Mutating a minibinder against a bacterial conserved domain protein

The starting design was a helical minibinder of 65 residues, and modelling could not settle how it sat on its target, a bacterial conserved domain protein. All structures and binding effects described here were computed, and none was measured at the bench. Each trial mutated the parent, meaning the best design up to that point.

Target sequence: MLLKDNQELQLIKNSIIEGMLDYIVNDDNPAYTKADVEEFDRILEEHLLALSKTENKNSAMKCVKMTVIKLNQLNQKAGEELIETDQREGICEYIIKAGVLLGFNNENEDITEEWREW

Starting design: QTIKEELKEMLEELIEQAEESDNEDKEEIEDILFDIEMLLEGDEDEFDDLMIILEFIEDYLESSQ

Predicted structure:
């Protein structure tokens, strides 16, 4: 089974996206748009594709760093309102679990902490 | 070596793009590129992984312009 087809990873990502879309629909003046959420979705999917192609931990961690940097930039474009506490927890779970499934890290390593601005 | 040459050409282009960029993450991108530059002097078995990382950086730099 391909990493992108992992049901648990997709449930985590889709739960975050559902919350973002609900915010947009229910807010009178939302801080970010559906296009921002689509970019968020793309960033996380590309992470799984790139990570699954790497064979050593150092390269895998560079993939994690780049994904976190892309999310930093996207969140900054959204006035720092795209990624709040609930989103942060879900994104970290998603990235950590992808690495666990491929054997690069364990569940207790916060491999995003050094680089994330959210 | 074809892949090493390809990586060096791409690396040189991305270093130049990063240096010209006004992105807030410029220093973090340059750190990654510097690490890759050092790794090109090492084990060729890692070069396919490095291509993946450079493609990630290229996509980021293009999307942030």

Trial 1 made F56M and S63R in the binder's third helix, and predicted binding improved greatly. The binder now had a defined position. Its flexible, nonpolar M56 lay against target A50, C63 and M66, while its R63 formed a salt bridge with target E39, despite sitting near the positive R42. Either mutation could have been responsible, and both were carried forward.

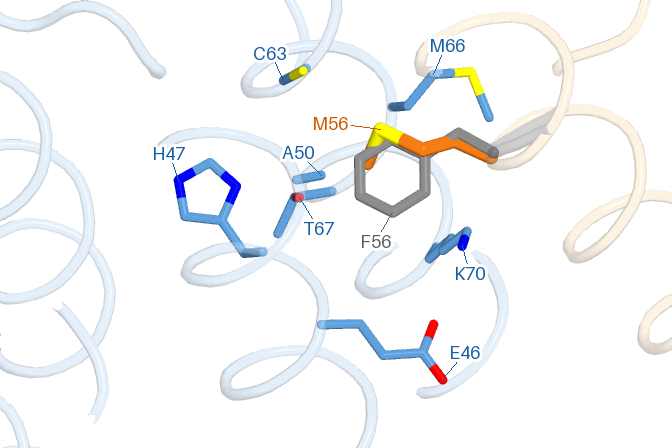
F56M near target A50, C63 and M66, with the old side chain gray, the new one orange and target residues blue. In every panel, a dashed line is a polar contact in that particular model; the text counts only contacts that most of the models share.

Trial 2 made L39D in the second helix, bringing a large improvement in predicted binding. The leucine had made no lasting contact, whereas the aspartate hydrogen-bonded to target N58 and formed a salt bridge with K62. An acid seems well matched to this polar, positive spot, and D39 joined the parent.

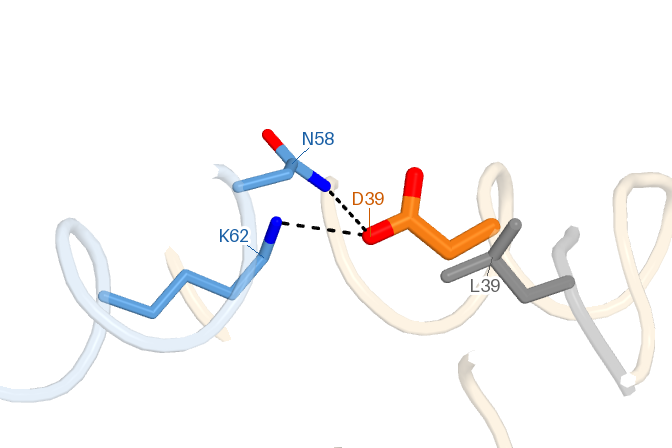
L39D with target N58 and K62.

Trial 3 combined I32L in the second helix with D49E in the third, and predicted binding was reduced. Binder residue 32 stayed against target M66 but exchanged K65 for K62. Binder D49 had rested on target T54 and S59 and hydrogen-bonded to the backbone of E55 and N56. The longer glutamate bonded to N56 and S59, but lost the N56 backbone bond and brought its charge near E55.

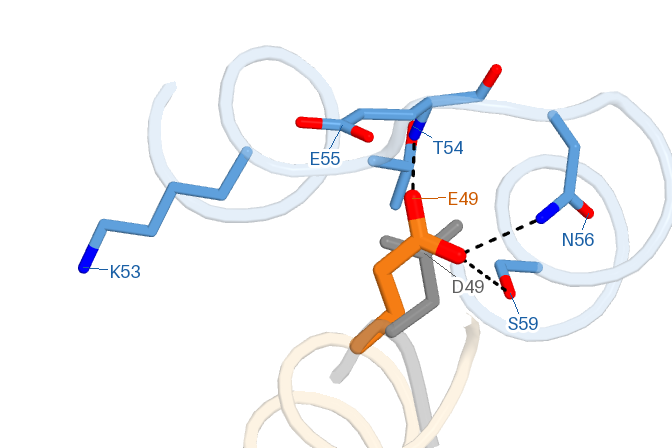
D49E with target T54, E55, N56 and S59.

Trial 4 paired E28A with D49E, and predicted binding fell sharply. In the second helix, A28 still touched target I69 and shed the glutamate's like-charge encounter with E117. Binder E49 again approached target E55 and lacked the N56 backbone bond, so any benefit from the alanine may have been hidden.

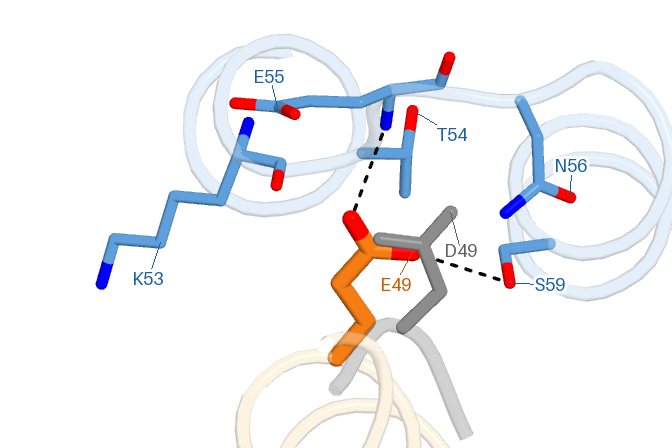
D49E beside the target stretch from K53 to N56, and S59.

Trial 5 made D49E alone, and predicted binding was greatly reduced. The same changes appeared at the target loop, and binder I52 lost its contact with target T54. One extra methylene was thus enough to do harm, probably because aspartate reaches the loop backbone while keeping its charge clear of target E55.

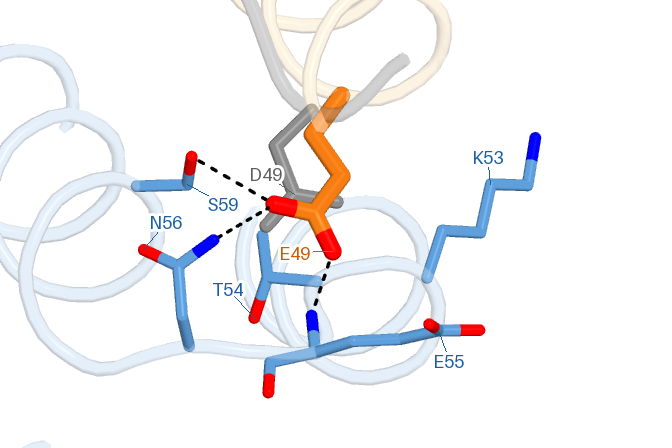
D49E and target residues K53, T54, E55, N56 and S59.

Trial 6 introduced E46S and D49R in the third helix, with a large reduction in predicted binding. Binder E46 had touched target N56 and hydrogen-bonded to N58, while the serine bonded to E55 instead. Binder R49 kept only a contact with target S59. Arginine cannot accept hydrogen bonds from backbone amides as aspartate can, though the serine may share the blame.

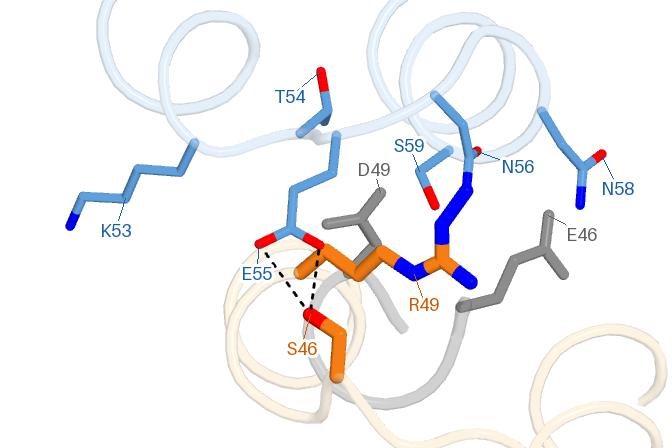
D49R and E46S with target T54, E55, N56, N58 and S59.

Trial 7 made E24V in the loop before the second helix, and predicted binding dropped steeply. The glutamate had only grazed target Q76, yet the valine variant could not be placed reliably. That faint contact does not explain the loss, although a branched, nonpolar residue might disturb the loop's shape.

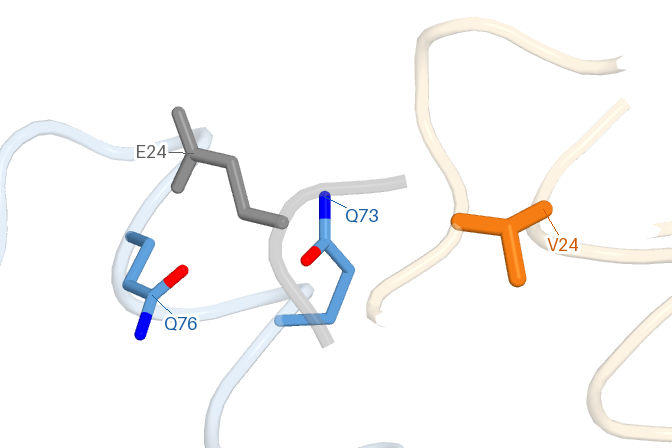
E24V laid onto the parent's pose, near target Q73 and Q76.

Trial 8 combined E46D and R63E, and predicted binding was much reduced. The shorter binder D46 lost the hydrogen bond to target N58, bonded to N56 and sat near the acidic E55. Binder R63 had formed a salt bridge with target E46 in this parent, whereas E63 faced the like charge of target E39. Repulsion at either end of the helix could have contributed.

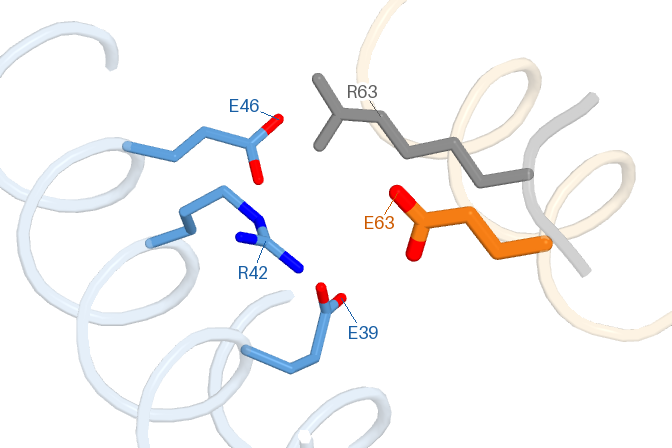
R63E with target E39, R42 and E46.

Trial 9 put D35G together with D49E, greatly reducing predicted binding. Binder D35 had brushed target K62 and K65, and glycine made no stable contact. Glycine also tends to loosen helices, but E49, again close to target E55, could account for the loss by itself.

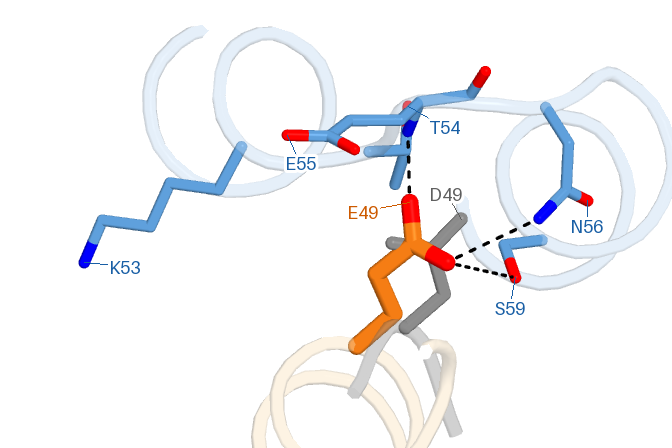
D49E next to target T54, E55, N56 and S59.

Trial 10 made D25Q and I32L, and predicted binding improved. In the binder's loop, D25 had touched only target I69. The longer, neutral glutamine also lay against N72 and Q73 and hydrogen-bonded to N72, Q76 and E117, the last an acid that aspartate would tend to repel. Binder L32 added target K62 to that position's contacts with K65 and M66, and binder D35 gained a salt bridge to K65. Both mutations were kept, with their separate contributions unresolved.

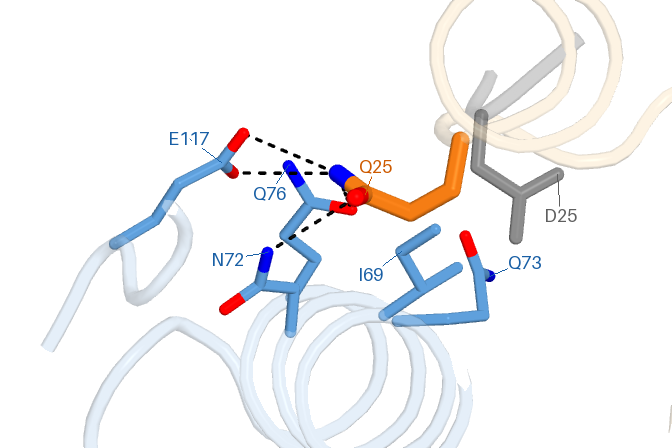
D25Q with target I69, N72, Q73, Q76 and E117.

Trial 11 combined E46D and I52L in the third helix, and the reduction in predicted binding was large. Binder D46 lost the contacts with target N56 and N58 and again neighboured E55. Binder L52 kept the isoleucine's contact with target K53 but lost A50. Both mutations gave something up, so neither could be singled out.

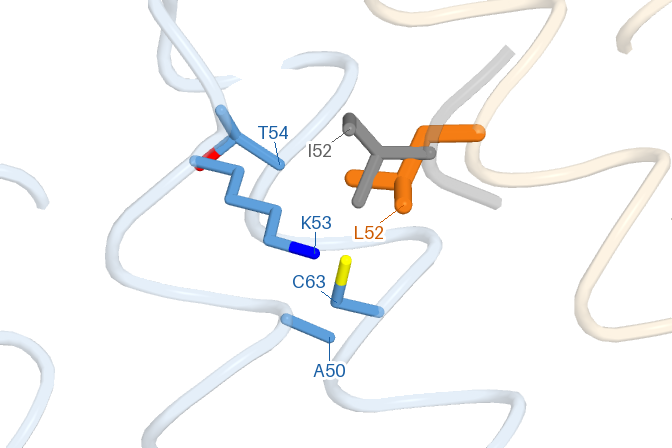
I52L with target A50, K53, T54 and C63.

Trial 12 made I57V and Y60F, and predicted binding was strongly reduced. Binder I57 and Y60 had both leaned on target M66, with Y60 also reaching K70. With both trimmed, the model found no dependable placement, perhaps because the packing around M66 had weakened.

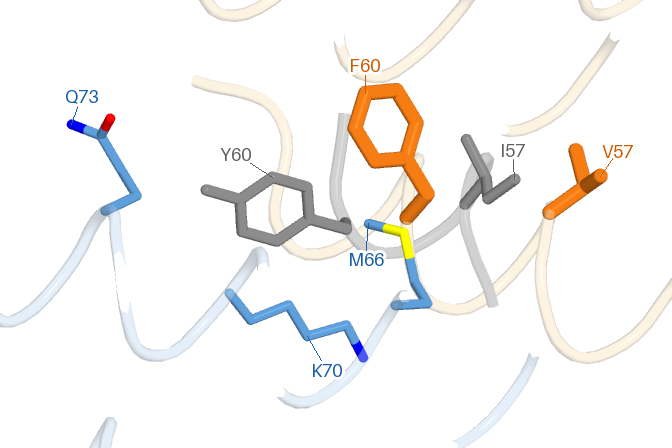
Y60F and I57V laid onto the parent's pose, near target M66, K70 and Q73.

Trial 13 made D49E alone in the updated parent, and predicted binding again fell sharply. Binder D49 had hydrogen-bonded to both the side chain and backbone of target N56. The glutamate did neither and sat near target E55, supporting the idea that this loop needs the shorter acid.

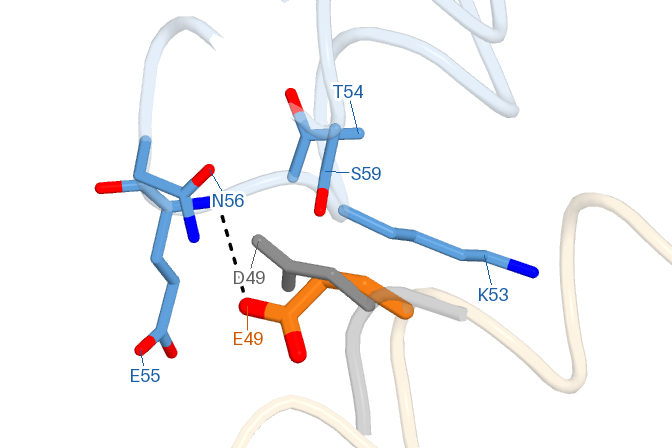
D49E alongside target K53, T54, E55, N56 and S59.

Trial 14 paired D45E with D49E, and predicted binding was far lower. Binder residue 45, in the third helix, made no persistent target contact as either acid. Binder E49 bonded to target N56 and S59, but the missing N56 backbone bond and the nearby charge of E55 remained the likelier causes.

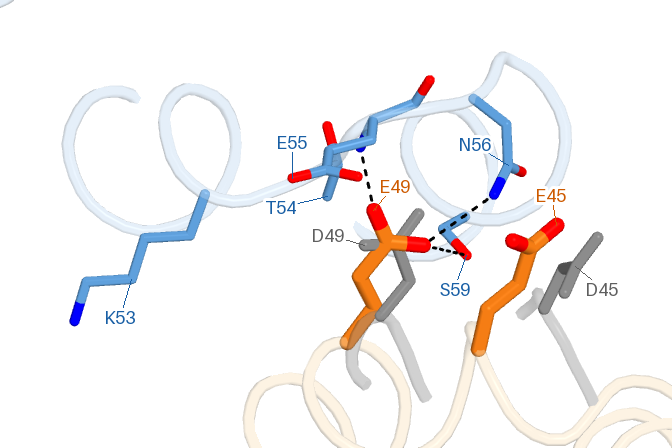
D49E and D45E with target T54, E55, N56 and S59.

Trial 15 made I53V in the third helix, leaving predicted binding essentially unchanged. The isoleucine had touched target S59, K62 and C63, and the smaller valine reached only K62. The lost contacts apparently mattered little, and the parent kept I53.

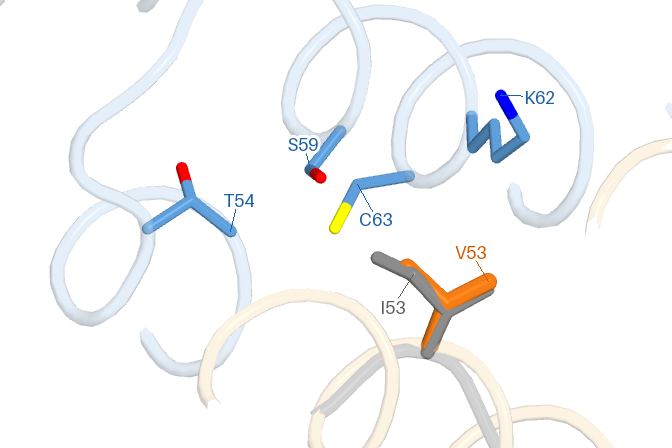
I53V with target T54, S59, K62 and C63.

Trial 16 combined D45E and Y60F, and predicted binding was reduced. Binder E45 again stayed clear of the target. Binder F60 retained target M66 and K70 and added I69 and Q73, while binder N23 and E24 lost their contacts with Q73. The ring's broader contact brought no net gain, and why the pair did worse is unclear.

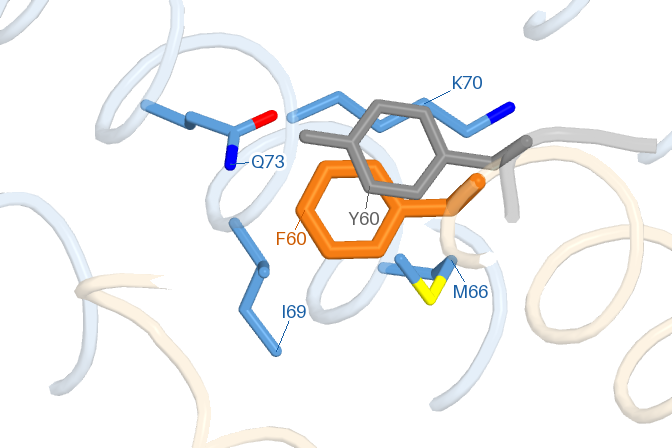
Y60F with target M66, I69, K70 and Q73.

Trial 17 made I57L, and predicted binding stayed about the same. Leucine met target M66 as isoleucine had, suggesting that either nonpolar shape serves at this size. The mutation was not carried forward.

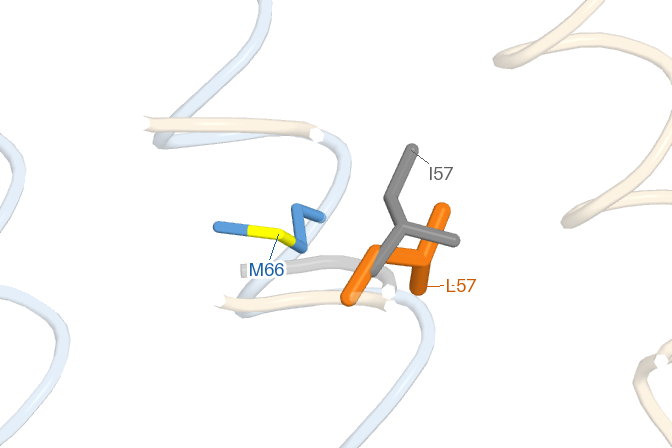
I57L with target M66.

Trial 18 made D39A, and predicted binding was greatly reduced. Alanine could supply neither the hydrogen bond to target N58 nor the salt bridge to K62, and the binder's placement became uncertain. Together with the earlier leucine, this suggested that the position depends on the carboxylate's interactions.

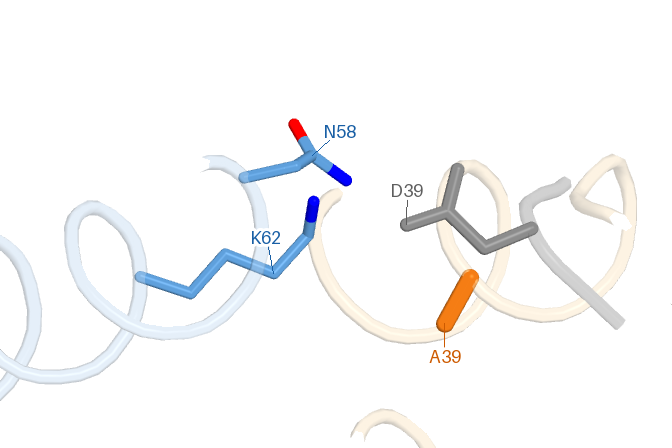
D39A laid onto the parent's pose, near target N58 and K62.

Trial 19 combined L32Q and E46M, with a steep reduction in predicted binding. Binder L32 had nestled against target K62, K65 and M66, and binder E46 had hydrogen-bonded to N58. The variant had no well-defined position on the target. A polar group in a nonpolar patch, or the missing hydrogen bond, could explain this.

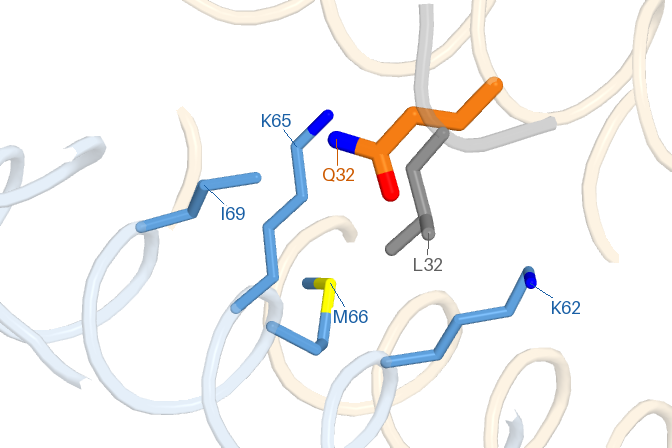
L32Q laid onto the parent's pose, near target K62, K65, M66 and I69.

The best design overall came from trial 10 and carried D25Q, I32L, L39D, F56M and S63R. Its predicted binding was greatly improved over the start, and its interface was modelled with confidence.

Final design: QTIKEELKEMLEELIEQAEESDNEQKEEIEDLLFDIEMDLEGDEDEFDDLMIILEMIEDYLERSQ

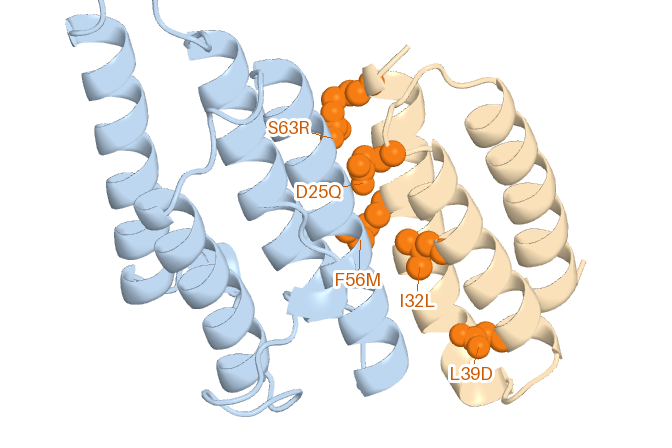
The final complex, with the target pale blue, the binder pale orange and side chains that differ from the start as orange spheres.

The predictions favor a nonpolar center with closely fitted polar edges. Binder L32, I53, M56, I57 and Y60 cover the target surface around K62, C63 and M66, with binder I52 beside target A50. Valine at 53 and leucine at 57 were each tolerated. The clearest preferences are for aspartate at binder 39, facing target N58 and K62, and aspartate at binder 49, facing the backbone of target E55 and N56.

With less certainty, since these were changed only in pairs, the predictions favor binder M56 and L32, a glutamine at 25 for target N72, Q76 and E117, a glutamate at 46 that reaches target N58, and an arginine at 63 for target E39 and E46. They argue against lengthening binder D49, making position 39 nonpolar, putting valine at 24, trimming I57 and Y60 together, or pushing an acid toward target E55.